Engineer: The binder, a nanobody, covers a patch of helix, loop and strand on a bacterial glutaredoxin.

The target is MPIVELYTSPFCGYCIVAKRLLVDRNLNYVEVDLSNEPNRRSEMLLRSGGSHTVPQIFINNKHVGGCNELRALDRSGELSKMIST

The starting binder is QVQLQESGGGLVQAGGSLRLSCAASAALSSFKSVGWYRQAPGKERAAAAAATSSGELLAADSVKGRFTISRDNAKNTVYLQMNSLKPEDTAVYYCAARPRGPYAWDYWGQGTQVTVSS

Folding the sequences together gives this model.
Amino acid sequence: MPIVELYTSPFCGYCIVAKRLLVDRNLNYVEVDLSNEPNRRSEMLLRSGGSHTVPQIFINNKHVGGCNELRALDRSGELSKMIST
Amino acid sequence: QVQLQESGGGLVQAGGSLRLSCAASAALSSFKSVGWYRQAPGKERAAAAAATSSGELLAADSVKGRFTISRDNAKNTVYLQMNSLKPEDTAVYYCAARPRGPYAWDYWGQGTQVTVSS
Repeated sequence: MPIVELYTSPFCGYCIVAKRLLVDRNLNYVEVDLSNEPNRRSEMLLRSGGSHTVPQIFINNKHVGGCNELRALDRSGELSKMIST
Repeated sequence: QVQLQESGGGLVQAGGSLRLSCAASAALSSFKSVGWYRQAPGKERAAAAAATSSGELLAADSVKGRFTISRDNAKNTVYLQMNSLKPEDTAVYYCAARPRGPYAWDYWGQGTQVTVSS
């Protein structure tokens, strides 16, 4: 099973969409809610190579990007391959 | 094919300093970011510091105030100045360059050992 991590904040529509997609694919994920852990915003920036927006999504420590990138990964079938490996 | 060459690792006493260099075979502006990861014994590789193509200088909380990343665009080189070194900074330090665009694999150097004696 892949390790999926998201950085999120409250009232973030793209975060909701990203989490819903992961749930629909039966993927567990670890959520870092930046309202609860604001000191981890710098961690998000460093791990993403400078991406300032939420969500930021990592699968097996590889930076996928945000919601649009996750949807693209899903549409291409690459997310399905990651799940089965 | 991008190549990254690290140098500057070695053995240093606690409280000391080292400067790591990473020379890239391509212009630094061609990457989203270039930075340093480290892997301490028994730990997962973790990002330590990065310089983005937009000019941001980023560092992990554990090294803020002690490590300073900088770059020389003319030499395609990124530097990591490590001050006030602690034994827990002992690790293999890897240079990594992130291509622009999603899902791209990072380019990695071979790594350089930094050992901080107490």

Analyst: Numbering runs sequentially along each chain, not by an antibody scheme. Every structure and effect on binding here is computed, not measured. The best design so far is the template.

Engineer: The first trial makes E56D, L58N and A104I. In CDR2, E56 hydrogen-bonds to target H52, and L58 rests on target L45 and L46. A104, in CDR3, has no steady partner.

Analyst: Computed binding drops sharply, with no reliable pose. Shorter reach at 56 and a polar group against the leucines are both plausible costs.

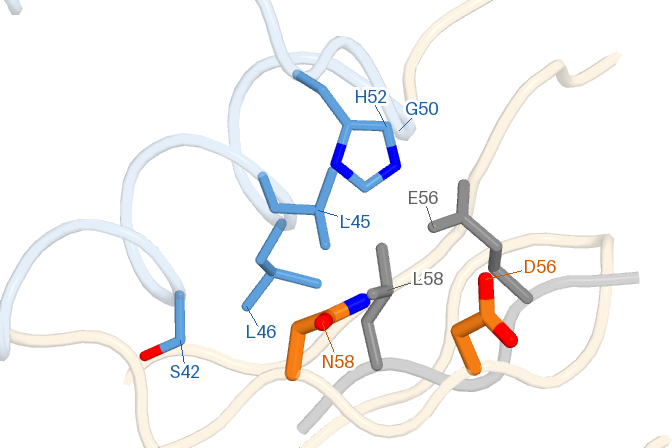
L58N and E56D near target L45, L46 and H52, with old side chains gray, new ones orange and target residues blue. The close-ups each come from a single predicted structure, whose polar contacts are dashed; a bond that most other predictions lack is treated as absent in the text.

Engineer: What about K32N, T52N, R98Q and Y103D? K32 in CDR1 hydrogen-bonds to target S48 and S51, and R98 in CDR3 to the backbone of target R47 and S48. T52 grazes target G49 and G50, while Y103 lies on target V64, E69 and L73.

Analyst: They are predicted to impair binding severely, leaving placement uncertain. Two long hydrogen-bond donors and a ring go together, so blame can't be assigned.

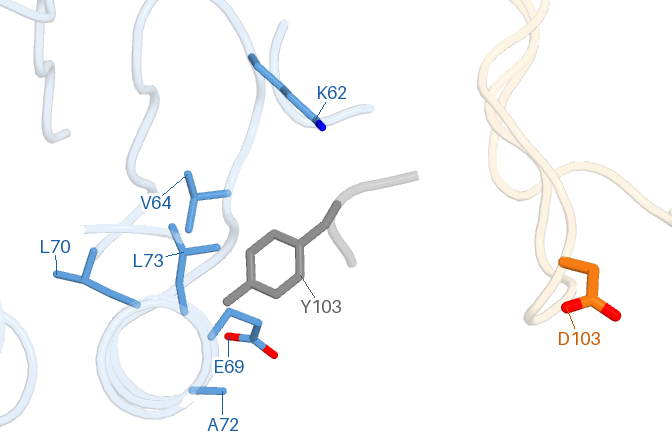
Y103D, laid onto the earlier pose, near target V64, E69 and L73.

Engineer: Next come L58F, P102L and W105Y. L58 covers the target's leucine pair, P102 brushes target E69, and W105 leans on target K62.

Analyst: Computed binding falls steeply, and no dependable complex emerges. All three stay largely hydrophobic, and the contacts don't explain the loss.

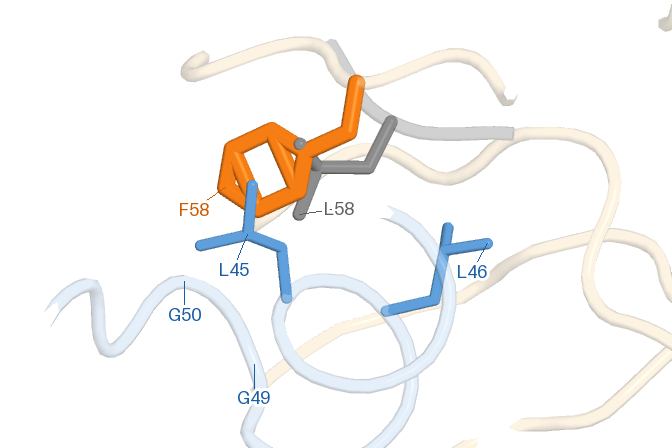
L58F beside target L45 and L46.

Engineer: And T52H, L58I, A59S and Y103Q? Binder T52 and A59 only skim the target, at its glycines and L46; L58 and Y103 cover hydrophobic spots.

Analyst: A large loss of binding is predicted, without a settled pose. Branching at 58 or losing the ring at 103 might disturb packing.

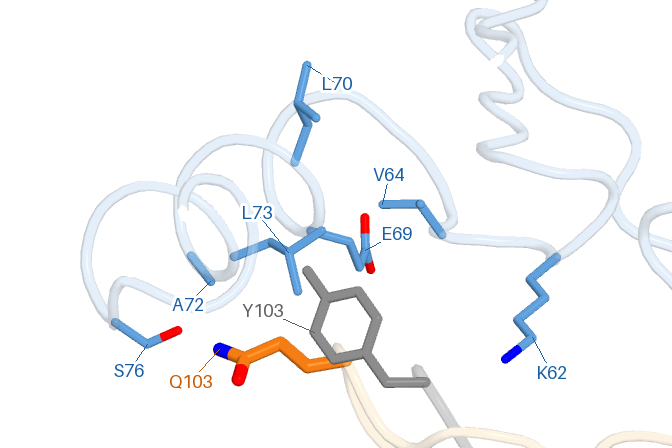
Y103Q near target V64, E69 and L73.

Engineer: Take R98K, Y103M and W105D, all in CDR3. R98 bonds to the target backbone, Y103 covers target V64, E69 and L73, and W105 touches target K62.

Analyst: Computed binding goes up, and this becomes the template. K98 keeps the bond to target R47. M103 nestles against target K62, V64, L73 and M82, pairing backbones with H63, and D105 forms a salt bridge with target K62. A flexible hydrophobic chain and complementary charge may both help.

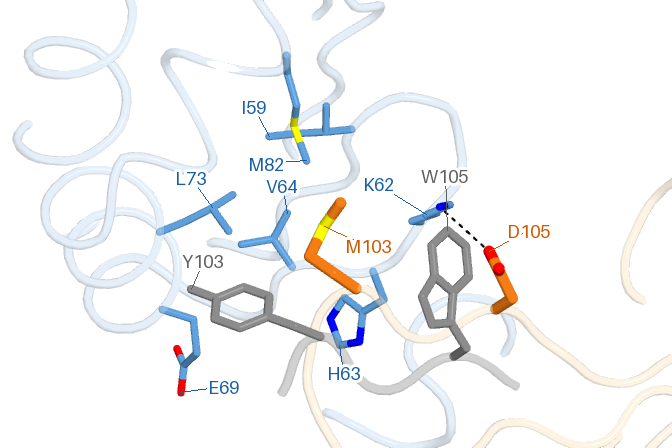
Y103M and W105D near target K62, V64, L73 and M82.

Engineer: Now K32R, K98I and D105W. The binder's lysines hydrogen-bond around target R47 to S51, and D105 holds the salt bridge.

Analyst: Predicted binding is far weaker, with no trustworthy pose. Isoleucine's side chain can't donate a hydrogen bond, and the salt bridge is forfeited; either could matter.

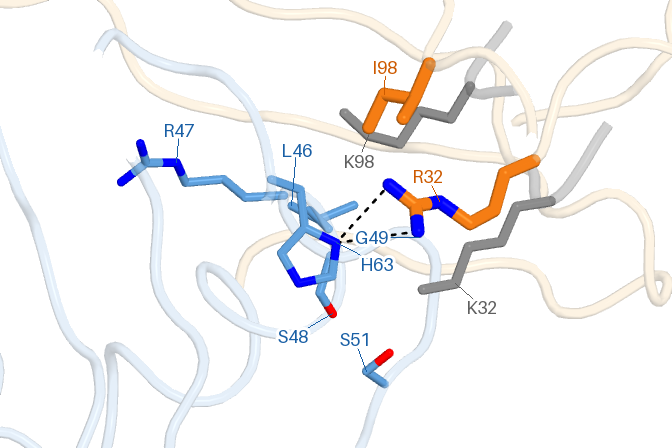
K32R and K98I near target R47, S48 and S51.

Engineer: How about K32H, E56A and M103Y? K32 bonds to target S48 and S51, E56 to target H52, and M103 sits against target V64 and M82.

Analyst: Computed binding goes down heavily, and the binder finds no clear position. Tyrosine was accommodated at the start, so the changes at 32 and 56 are suspects, though untested alone.

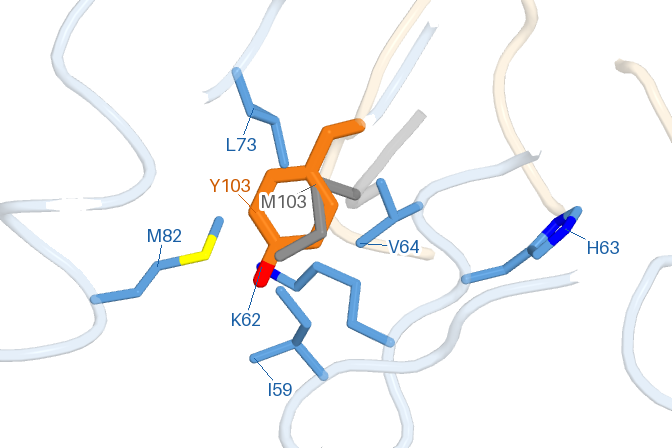
M103Y near target V64, L73 and M82.

Engineer: Consider K32G, A59L and M103N. K32 bonds to the target's serines, A59 grazes target S42 and L46, and M103 fills the hydrophobic patch.

Analyst: These are predicted to impair binding, though a pose survives. G32 loses the hydrogen bonds, and L59 still only grazes. N103 bonds to target K62 and H63 and touches L73, but leaves V64 and M82. The new polar contact apparently doesn't repay the losses.

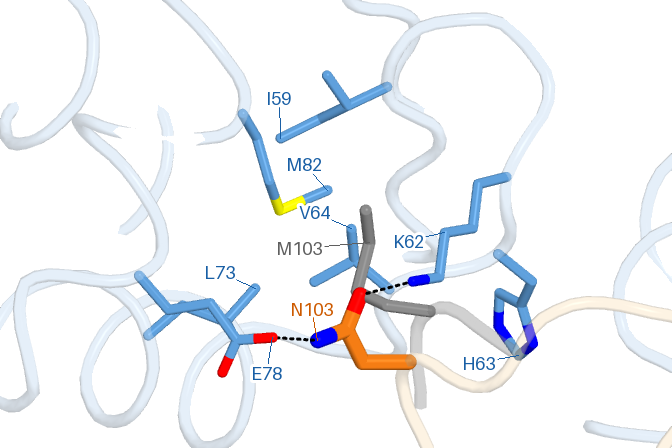
M103N near target K62, H63 and L73.

Engineer: What of E56S, L58Y, A59V and P102R? E56 holds target H52, L58 covers the leucines, A59 is marginal, and P102 now rests on target V64.

Analyst: Computed binding declines greatly, and the pose is unresolved. Serine may fall short of the histidine, and arginine may suit the valine poorly.

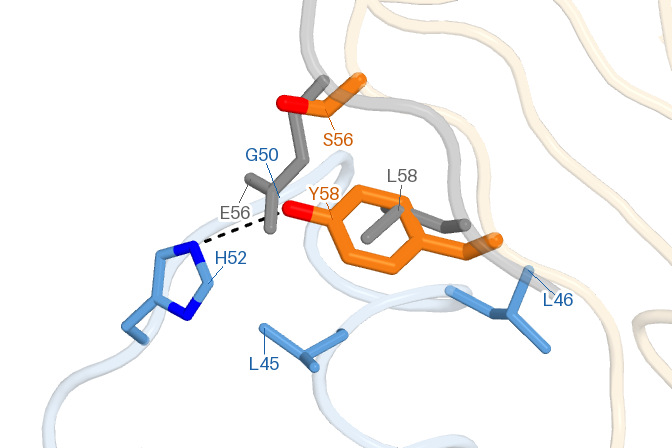
L58Y and E56S near target L45, L46 and H52.

Engineer: Then K32T, L58E and P102V, where the old residues meet the target's serines, leucine pair and V64, respectively?

Analyst: The prediction is much poorer binding, with no credible arrangement. Burying a carboxylate against leucines is a likely cost.

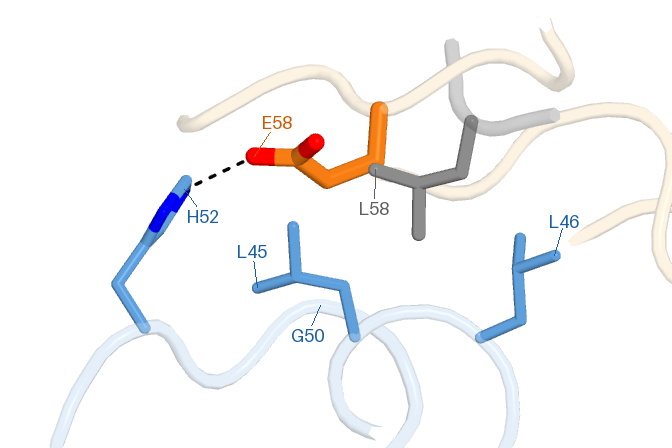
L58E beside target L45 and L46.

Engineer: Suppose K32Y, S33R and A59R. K32 and S33 lie against the target loop at G49, and A59 skims target L46.

Analyst: Computed binding plunges, leaving no firm pose. Bulky side chains may crowd a loop that the binder approaches closely.

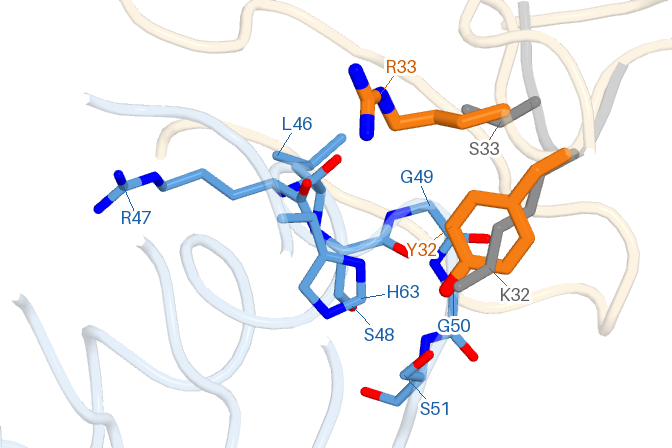
K32Y and S33R, laid onto the earlier pose, near target S48, G49 and S51.

Engineer: Next are S33D, E56Y, L58F and M103F. The old residues touch target G49, H52, the leucines and the V64 patch, in that order.

Analyst: They are predicted to impair binding badly, and docking is uncertain. Aspartate may be repelled by the loop's carbonyl oxygens, but three new rings confound that reading.

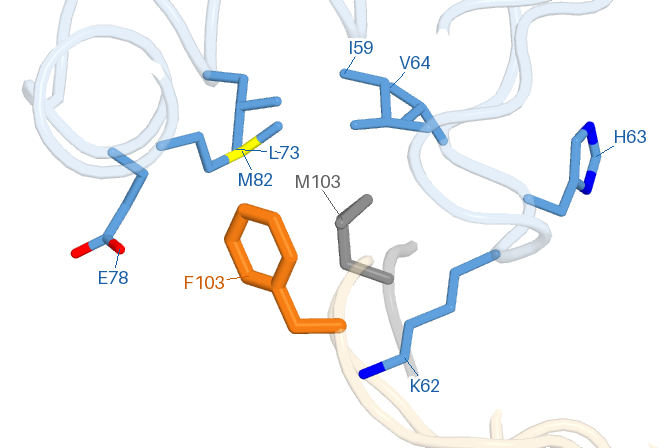
M103F near target V64, L73 and M82.

Engineer: And L58F, P102G, M103E and D105W? L58 covers the leucines, P102 and M103 touch target V64, and D105 pairs with target K62.

Analyst: Computed binding rises, making this the template, and the pose shifts. F58 spans target L45, L46 and G50, while G102 has no steady contact. E103 hydrogen-bonds to target S51 and H63 and lies on G65 and E69, despite the latter's like charge. W105 bonds to the backbone of target R47 and covers G49. Binder K32 loses its contacts, S33 gains a bond to target G49, and K98 now bonds to target S48 and H63.

F58 and W105 each appeared in losing trials, so context seems decisive. Glycine may let CDR3 settle differently.

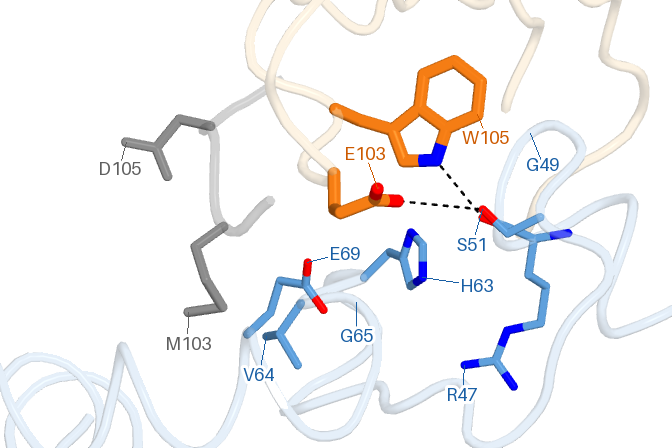
M103E and D105W near target R47, G49, S51 and E69, with the old binder laid onto the new pose.

Engineer: Now T52N, F58D and K98E. T52 brushes the target's glycines, F58 covers its leucines, and K98 bonds to its S48 and H63.

Analyst: Computed binding goes far down, with no convincing pose. Acids probably suit neither the leucines nor a backbone carbonyl.

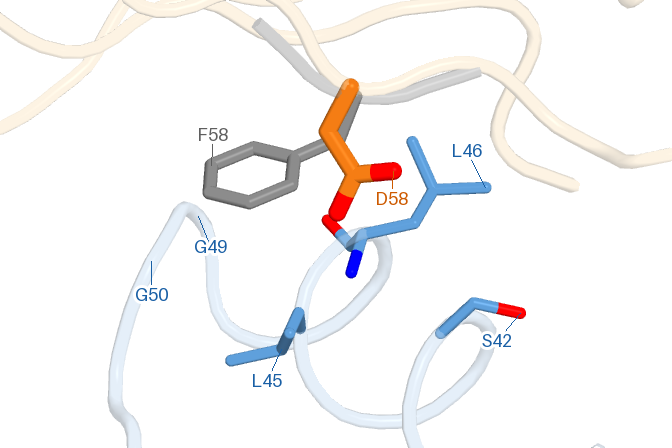
F58D, laid onto the earlier pose, near target L45 and L46.

Engineer: What about S33D, A50V, F58L and W105F? S33 bonds to target G49, A50 grazes target L46 and G49, F58 covers the leucines, and W105 bonds to target R47.

Analyst: A major drop in binding is predicted, and placement is unclear. Phenylalanine lacks tryptophan's donor NH, and aspartate again faces the loop; either may contribute.

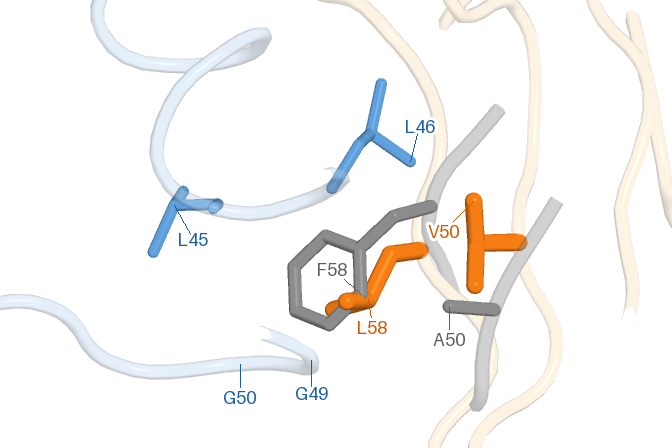
F58L and A50V near target L46 and G49.

Engineer: Take S33A, T52R and D106A. S33 bonds to the backbone of target G49, T52 skims target G49 and G50, and D106 has no steady partner.

Analyst: This is predicted to improve binding and becomes the template. A33 still touches target G49, while R52 now supplies the bond to its backbone and lies along G50. A106 makes no steady contact, and E103 loses target S51. Arginine's reach plausibly helps, though no replacement is isolated.

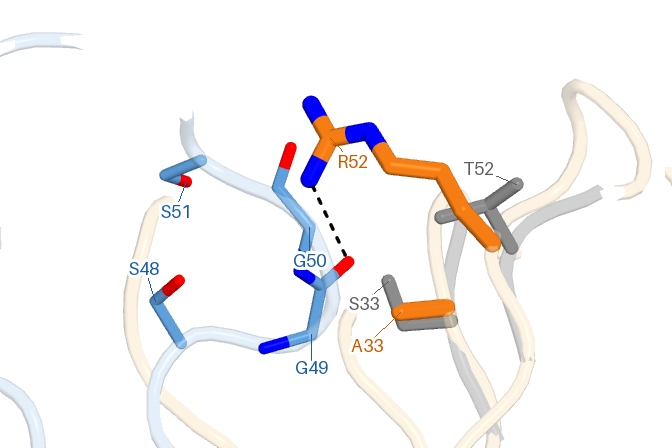
T52R and S33A near target G49 and G50.

Engineer: And A33S, R52L, F58L and E103N? A33, R52 and F58 all meet the target's glycine loop, F58 also covers the leucines, and E103 lies by target H63, G65 and E69.

Analyst: Computed binding falls substantially. S33 regains its bond to target G49, but L52 makes none, L58 leaves the glycines, and E56 loses its bond to target H52. N103 keeps the H63 bond and avoids the like charge. Weaker CDR2 contacts probably outweigh that relief.

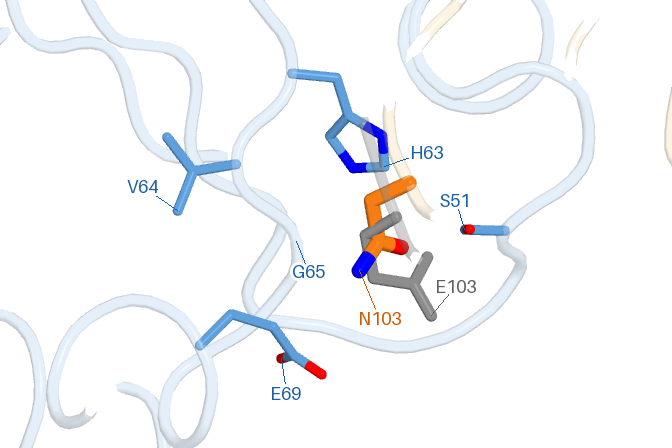
E103N near target H63, V64 and G65.

Engineer: Which design is best overall?

Analyst: The template carrying S33A, T52R, L58F, R98K, P102G, Y103E and D106A, with W105 restored. It has a confident modelled interface and far better predicted binding than the start.

Its sequence is QVQLQESGGGLVQAGGSLRLSCAASAALSSFKAVGWYRQAPGKERAAAAAARSSGELFAADSVKGRFTISRDNAKNTVYLQMNSLKPEDTAVYYCAAKPRGGEAWAYWGQGTQVTVSS

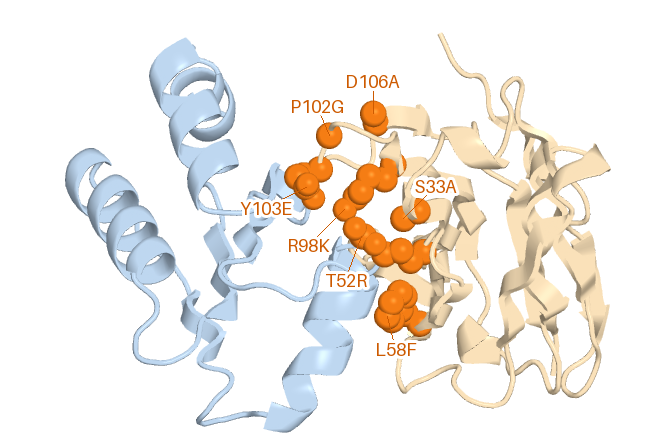
The whole final complex, target pale blue and binder pale orange, with side chains that differ from the start as orange spheres.

Engineer: What does this target want from a binder?

Analyst: The predictions favor hydrophobic cover for target L45 and L46, from binder F58 and framework A47. They favor long donors, binder R52, K98 and W105, reaching the exposed backbone of target R47 to G49, with a small residue at binder 33. Binder E56 holds target H52, and binder 103 bonds to target H63 through the backbone, with its best side chain depending on the pose.

They disfavor polar or acidic residues at binder 58, acid or bulk at 33, and losing the donor at 98 or the glutamate at 56. Replacements always came in groups, so each preference is an inference.